Q: What are the starting sequences?

A: The target is a DUF465 domain-containing protein from a Myxococcales bacterium, possibly just one domain of it: MAKNDDHRDLRSRIEQLKSDHQALKAQLIELRDRPYLSVEEQIEIRTLQKMKLMKKDSLAMLLSLGQGHA

The binder is an antibody Fv: VH: QVQLQESGPGLVAPSQSLSITCTVSGFSLEVSVINWVRQPPGKGLEWLGMILVLDITVYNSALKSRLSISKDNSKSQVFLKMNSLHTDDTARYYCARRGFISLAYWGQGTTLTVSS VL: DIVLTQSPASLSASVGETVTITCRASGNIYNRLAWYQQKQGKSPQLLVYYASNLADGVPSRFSGSGSGTQYSLKINSLQPDDFGSYYCQHSVNYPRTFGGGTKLEIK

A model of the two together, with the target as the first chain:
């Protein structure tokens, strides 16, 4: 495995996942802070929650690999 | 440095199909919401539809039968396709990224003329 | 569909005046209203979101207000750079319709 390029690639992936997770979180906060939600927005909330969880799980996996855990 | 840029055919004959590409940079398309809006010459703005995360789409019901929105996250591109063009479809077409609930970032737009 | 009715459709005003543009919704939109400015030949730019929050970089002479079905955009101390068209848009449901626009001309 691991050339210096691979470590830079891993860190870039981690940073992108962090950024993505935060962007999804911000969108969820905006939608949930509403007195009225359409059916389409209810679907959007569920979709955002699913994607946010996927990003969190991916991030946890990559952080474990970067620290030498499996 | 969020950027969006539309590109399209410019001039198209009636009854043909339109394909416009929105190329984005400075943000992750995968987790963003992109809207399409058009503006006929000298007239107001018309919301066409949007694409959400996991490729969920919502369309303006008046145009839904003719519209298709899709994206390619690996190319950072969003596509607007419209069938059965009329001269009334002549407009400047914009893609815009949703910030909170509002369209905070807009492309420059691309003009489509539908004419014989 | 929610219909947004803007008034006036056009107006002329002098530099230094205060103007108010209104947006009336056909049903309650729960402050889910945005205002956009469009200068001639340019893309729309967000001014106000959620009825009253100024977007980043927007001068404080702009302000949004309203609730329910009645909303306003106020421009204090009008500047030459404020010339253009203004649009409201709701985000309470779909389609996310725009108002018909208000053209502001500077005398």
């Amino acid at each position: 495995m691991a050339k210096n390029d691979d470590h830079r690639d891993l860190r870039s992936r981690i940073e992108q996942l962090k950024s993505d997770h935060q962007a999804l979180k911000a969108q969820l906060i905006e939608l949930r802070d509403r007195p009225y939600l359409s059916v389409e927005e209810q679907i959007e909330i569920r979709t955002l929650q699913k994607m946010k969880l996927m990003k969190k799980d991916s991030l946890a996996m990559l952080l474990s690999l970067g620290q030498g855990h499996a | 440095q969020v950027q969006l840029q539309e590109s399209g055919p410019g001039l198209v004959a009636p009854s043909q199909s339109l394909s416009i590409t929105c190329t984005v940079s400075g943000f992750s398309l995968e987790v963003s919401v992109i809207n399409w809006v058009r503006q006929p010459p000298g007239k107001g703005l018309e919301w066409l539809g949007m694409i959400l995360v996991l490729d969920i789409t919502v369309y303006n019901s008046a145009l839904k039968s003719r519209l298709s929105i899709s994206k390619d996250n690996s190319k950072s591109q969003v596509f607007l396709k419209m069938n059965s063009l009329h001269t009334d479809d002549t407009a400047r077409y914009y893609c815009a990224r949703r910030g909170f609930i509002s369209l905070a970032y807009w492309g420059q737009g691309t003009t489509l003329t539908v004419s014989s | 569909d929610i219909v947004l009715t803007q008034s006036p459709a056009s107006l002329s005003a002098s530099v230094g005046e205060t103007v108010t543009i209104t947006c009336r919704a056909s049903g309650n939109i729960y402050n889910r209203l945005a205002w956009y400015q469009q200068k001639q030949g340019k893309s729309p730019q967000l001014l106000v979101y959620y009825a009253s929050n100024l977007a980043d970089g927007v001068p404080s002479r702009f302000s949004g207000s309203g609730s329910g079905t009645q909303y306003s955009l106020k421009i204090n101390s009008l500047q030459p750079d404020d010339f253009g068209s203004y649009y409201c848009q709701h985000s309470v449901n779909y389609p996310r319709t725009f108002g018909g626009g208000t053209k502001l001309e500077i005398k």

Q: Where is the site?

A: It spans two helical stretches of the target, Q16 to L31 and E40 to K55, and the connecting loop, including R34, P35 and Y36. Acidic D20, E30, E40, E41 and E44 lie among nonpolar residues such as L24, L48 and M51. Binder residues are marked VH or VL and numbered sequentially along each chain; unmarked residues are the target's. All structures and binding effects here are computed, and none is measured.

Q: What does VH F100M do?

A: VH F100, in CDR-H3, rests against target E30. The mutation is expected to enhance affinity and becomes the running best. Methionine keeps that contact, while VL V92 gains a backbone hydrogen bond to S38, VL Y94 a hydrogen bond to E44, and VL R96 a salt bridge to E44. The flexible side chain may let the Fv settle differently.

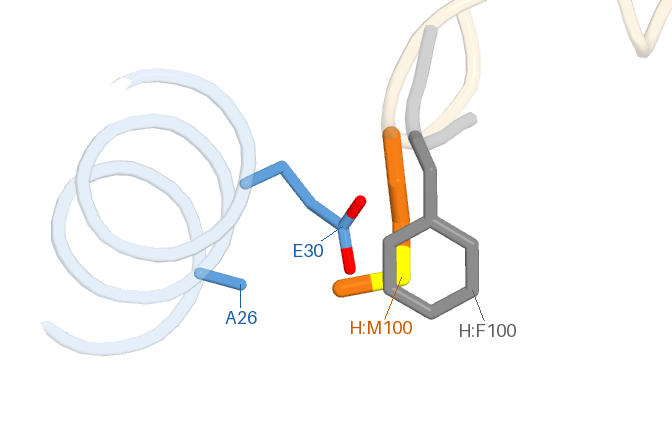
VH F100M near target A26 and E30, with the old side chain gray, the new one orange and target residues blue. Throughout, dashed lines are the polar contacts of just the one model drawn; the discussion ignores those that don't recur across predictions.

Q: What about VH L54G/G99Q?

A: VH L54, in CDR-H2, lies against T47, K50, M51 and M54; VH G99 has no steady contact. The pair is a predicted gain and is carried forward. The new glycine only grazes T47 and M51, and the glutamine grazes E30. VH V53 and VH I56 leave T47, while VH M100 gains a backbone hydrogen bond to E30. Shedding bulk may help the neighboring loops seat, though neither mutation is tested alone.

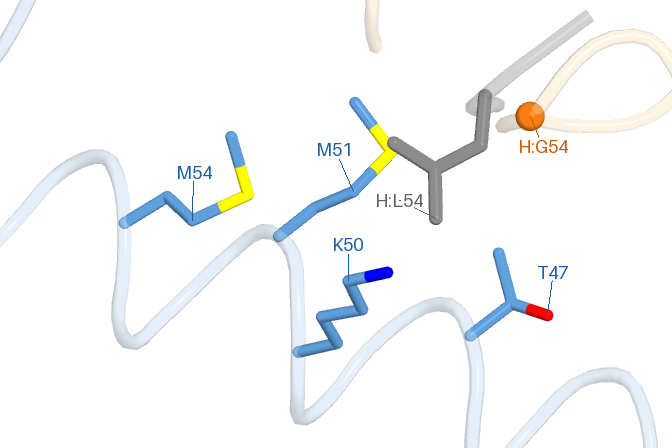
VH L54G with target T47, K50, M51 and M54.

Q: How does VH S28R/VL Y30L fare?

A: VH S28 hydrogen-bonds to D20, and VL Y30, in CDR-L1, leans on Y36. The variant is predicted to be harmless but no improvement, so the running best stays. Leucine keeps the Y36 contact. Arginine forms a salt bridge with D20 and a hydrogen bond to Q16, but approaches positive K55, which may offset the benefit.

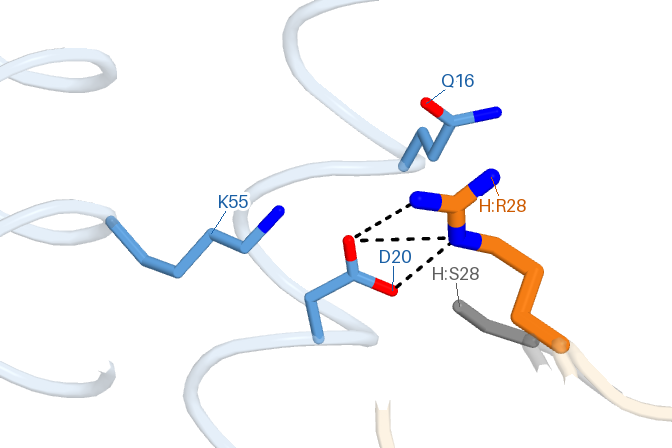
VH S28R with target Q16, D20 and K55.

Q: And VH V53F/VL Y30V?

A: VH V53 sits against L48 and M51, and VL Y30 against Y36. This pair is predicted to diminish binding sharply and is dropped. Phenylalanine reaches L24, Q27 and E44 as well, while the new valine loses Y36 and just brushes P35. Crowding by the ring, the lost loop contact, or both could be responsible.

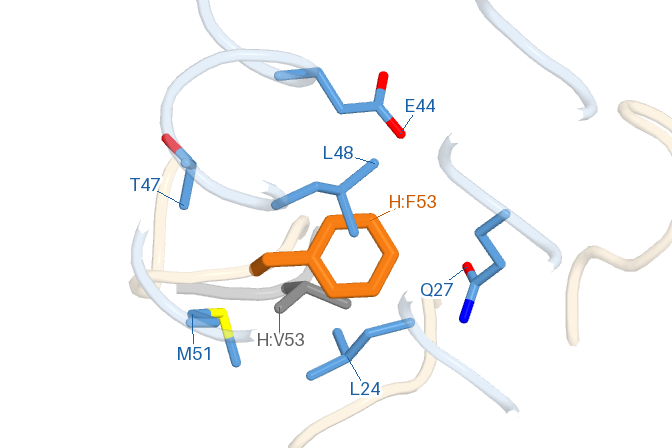
VH V53F with target L24, Q27, E44, L48 and M51.

Q: What happens with VH V31I/VL Y30F?

A: VH V31, in CDR-H1, nestles against D20 and L24, with its backbone hydrogen-bonded to Q27; VL Y30 contacts Y36. The variant is disfavored by the calculation and set aside. Isoleucine keeps the valine's contacts and phenylalanine touches both P35 and Y36, although VL V92 loses Y36. These small differences do not clearly explain the result.

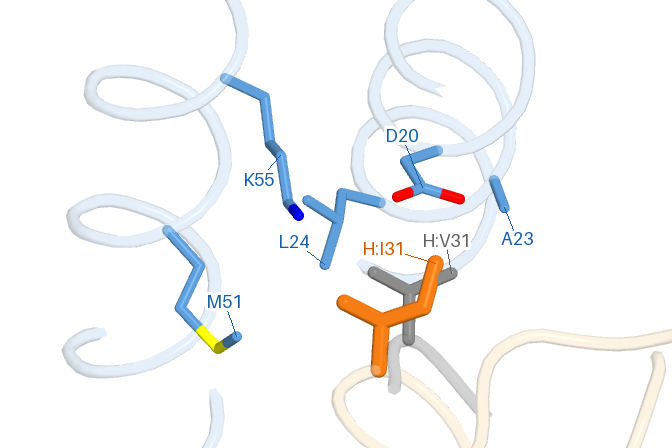
VH V31I with target D20, A23, L24, M51 and K55.

Q: What does VH V31D do?

A: It replaces the same valine beside D20 and L24. The result is a large predicted loss, and the valine stays. No reliable pose emerges, so new contacts cannot be described. A carboxylate here would probably be repelled by D20 and shielded from water by L24.

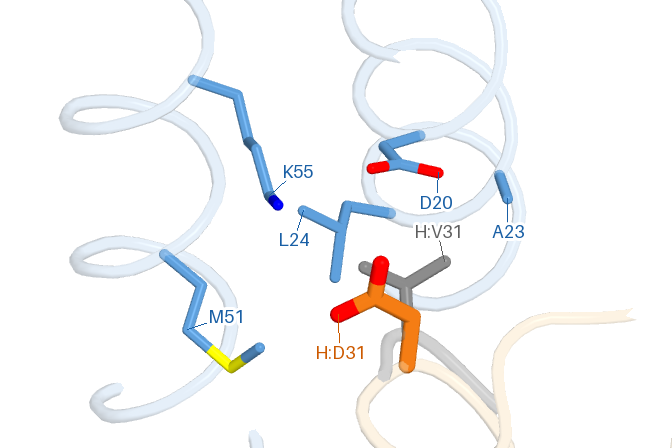
VH V31D with target D20, A23, L24, M51 and K55.

Q: What about VH V31Y/VL V92L?

A: VH V31 contacts D20, L24 and Q27, while VL V92, in CDR-L3, rests on Y36. The pair is expected to reduce affinity greatly and is not kept. Tyrosine extends to M51 and hydrogen-bonds to K55, and VH E30 loses its contacts with both. Leucine trades Y36 for a backbone hydrogen bond to R34. Either mutation could be at fault, but the variants so far suggest that VH 31 suits a compact, nonpolar residue.

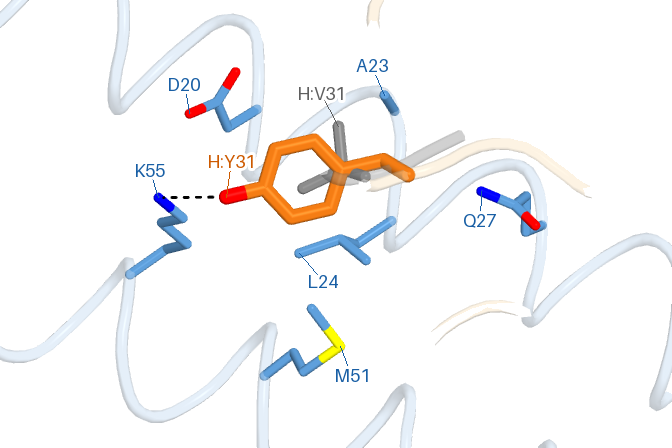
VH V31Y with target D20, L24, Q27, M51 and K55.

Q: How does VH L52A/R98L turn out?

A: Both old residues meet E44, VH L52 through packing and VH R98 through a salt bridge. The variant is predicted to be very harmful and is discarded. The Fv adopts a different pose, with alanine skimming I43 and leucine skimming E44. Removing both partners of E44 plausibly loosens an anchor.

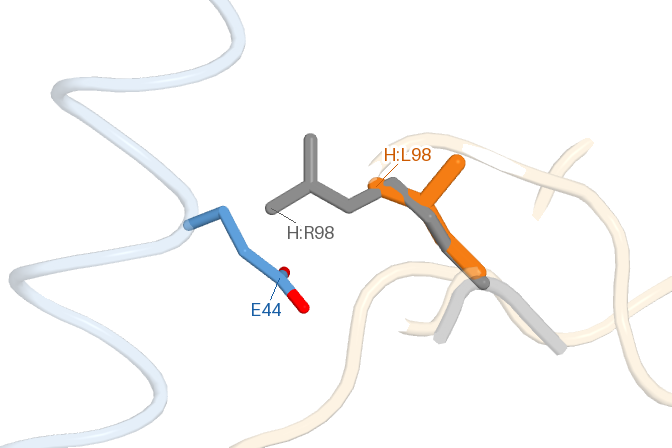
VH R98L near target E44, with the old binder laid onto the new pose.

Q: And VH E30P/VL R96H?

A: VH E30 forms a salt bridge with K55 and touches M51, but lies near the like-charged D20. VL R96 similarly pairs with E41 while lying near positive R34. Predicted binding is essentially unchanged, so the running best stands. Proline makes only faint contact with M51, and histidine has no steady partner. Losing two attractions may be balanced by relieving two repulsions.

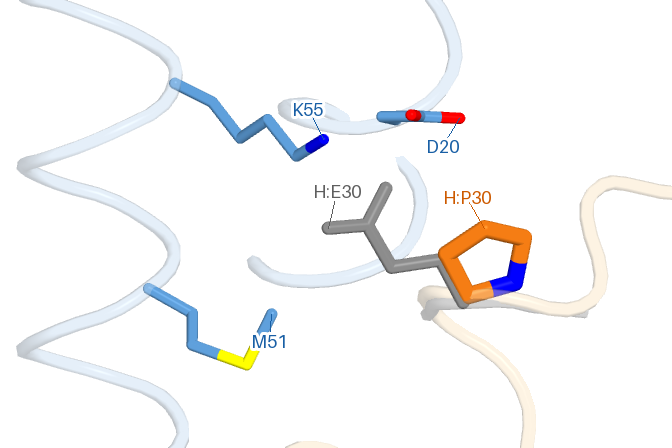
VH E30P with target D20, M51 and K55.

Q: What does VH R98E/VL Y30I do?

A: VH R98 pairs with E44, and VL Y30 lies on Y36. The calculation strongly disfavors this variant, which yields no dependable pose and is dropped. Glutamate would put a negative charge opposite E44. That fits the earlier loss when the arginine was replaced, though both variants include a second mutation.

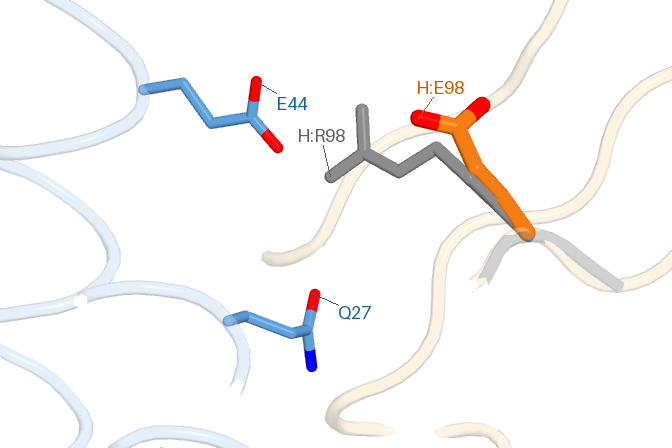
VH R98E near target Q27 and E44, with the variant laid onto the earlier design's pose.

Q: What about VH S28G?

A: The serine hydrogen-bonds to D20. Removing it is predicted to be harmless, with no gain to carry forward. Glycine only brushes Q16 and D20, so that hydrogen bond seems to add little, perhaps because water can replace it.

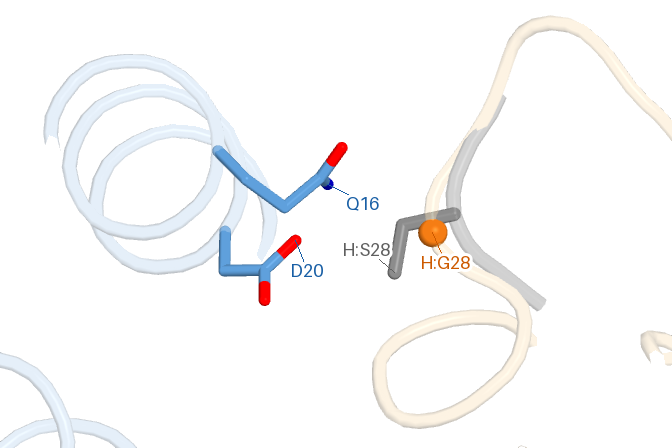
VH S28G with target Q16 and D20.

Q: How does VH S32Y/I101M fare?

A: VH S32 has no steady contact, and VH I101, in CDR-H3, touches E30 and L31. The pair is predicted to boost binding and becomes the running best. Tyrosine reaches A23, while methionine keeps L31 and leaves E30. A ring covering the small alanine and a flexible nonpolar chain beside the leucine are both plausible contributors.

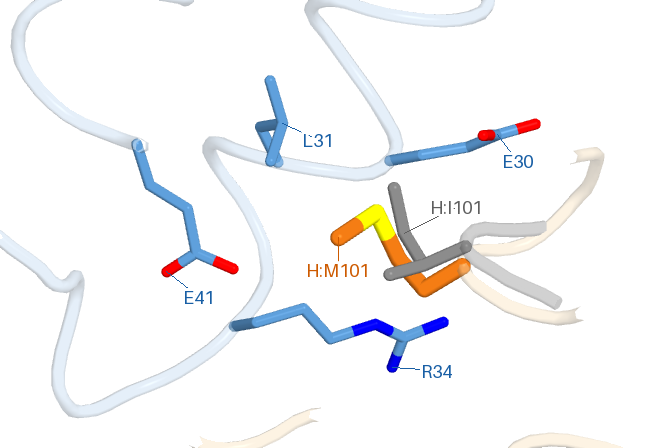
VH I101M with target E30, L31, R34 and E41.

Q: And VL N93G?

A: This CDR-L3 asparagine has no lasting contact with the target. The calculation shows no appreciable change, and the mutation is not kept. Glycine passes lightly by S38 and E41, suggesting that the side chain here matters little.

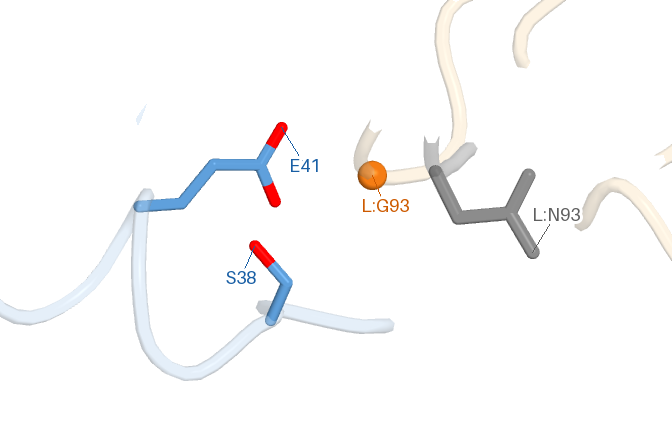
VL N93G with target S38 and E41.

Q: What happens with VH L52Q/V58I/M100F?

A: VH L52 lies against E44, VH V58 has no steady contact in the running best, and VH M100 both touches E30 and hydrogen-bonds to it through the backbone. The trio is predicted to be helpful and is carried forward. Glutamine adds a hydrogen bond to E44 while still packing there, isoleucine reaches E40, and the restored phenylalanine keeps the backbone bond. VH V53 also gains L24. An amide likely suits the E44 carboxylate better than leucine does, but the credit cannot be divided.

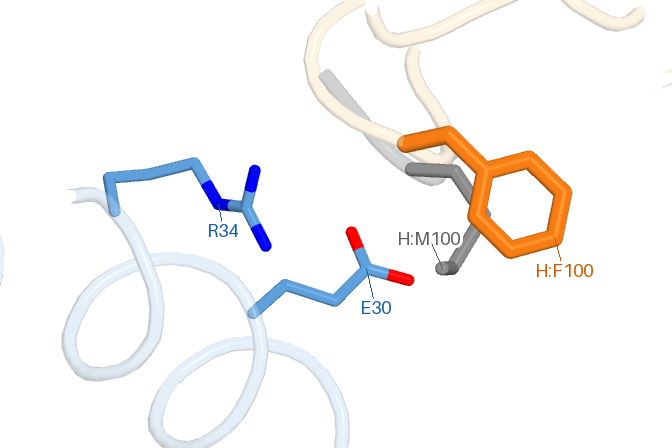
VH M100F with target E30 and R34.

Q: What about VH I34V/V53P with VL N93G?

A: Of these, only VH V53 steadily touches the target, at L24, L48 and M51. The variant is predicted to be neutral, so the running best stays. Proline retains L48 and M51, and the other two positions remain out of contact. VH I56 gains T47, VH R98 hydrogen-bonds to Q27, and VL R96 loses its salt bridge to E41. A compact proline apparently fills much the same role as valine.

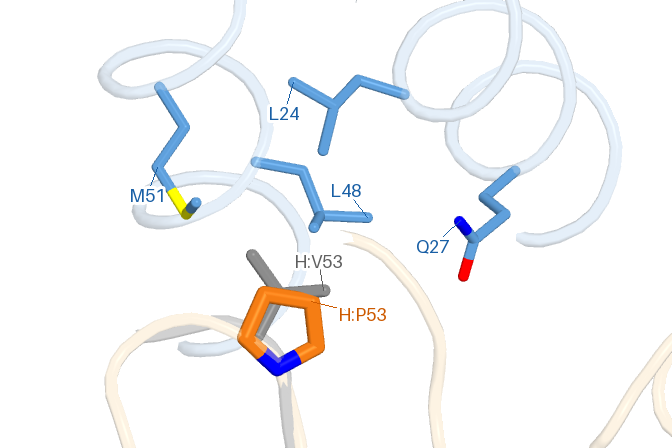
VH V53P with target L24, Q27, L48 and M51.

Q: Which design is best overall?

A: The one carrying VH S32Y/L52Q/L54G/V58I/G99Q/I101M, with VH 100 back at phenylalanine and VL unchanged. It shows a large predicted gain over the start, and its interface is modelled with confidence: VH: QVQLQESGPGLVAPSQSLSITCTVSGFSLEVYVINWVRQPPGKGLEWLGMIQVGDITIYNSALKSRLSISKDNSKSQVFLKMNSLHTDDTARYYCARRQFMSLAYWGQGTTLTVSS VL: DIVLTQSPASLSASVGETVTITCRASGNIYNRLAWYQQKQGKSPQLLVYYASNLADGVPSRFSGSGSGTQYSLKINSLQPDDFGSYYCQHSVNYPRTFGGGTKLEIK

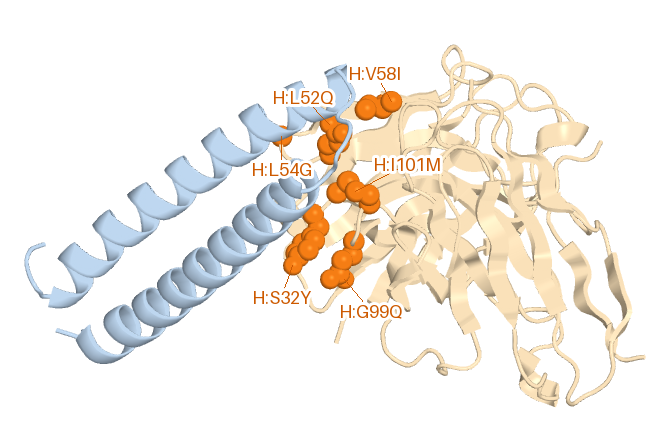
The final complex, with the target pale blue, the binder pale orange and side chains that differ from the start as orange spheres.

Q: What does this target want from a binder?

A: The predictions favor compact, nonpolar residues at VH 31, against D20 and L24, and at VH 53, against L24, L48 and M51. At E44 they favor a positive charge from VH R98, with a hydrogen-bonding neighbor such as VH Q52. The best design adds aromatic or aliphatic packing from VH Y32 on A23, VH M101 on L31 and VH I58 on E40, alongside a backbone hydrogen bond from VH 100 to E30. The light chain covers the loop, with VL Y30 and VL V92 on Y36, VL Y50 on R34, and VL R32 paired with nearby E41. VH 28 and VL 93 appear tolerant, and salt bridges beside like charges seem to offer little.

The clearest thing to avoid is aspartate at VH 31. On the evidence of paired mutations, the predictions also argue against enlarging VH 31 or VH 53 and against removing or reversing the charge at VH 98.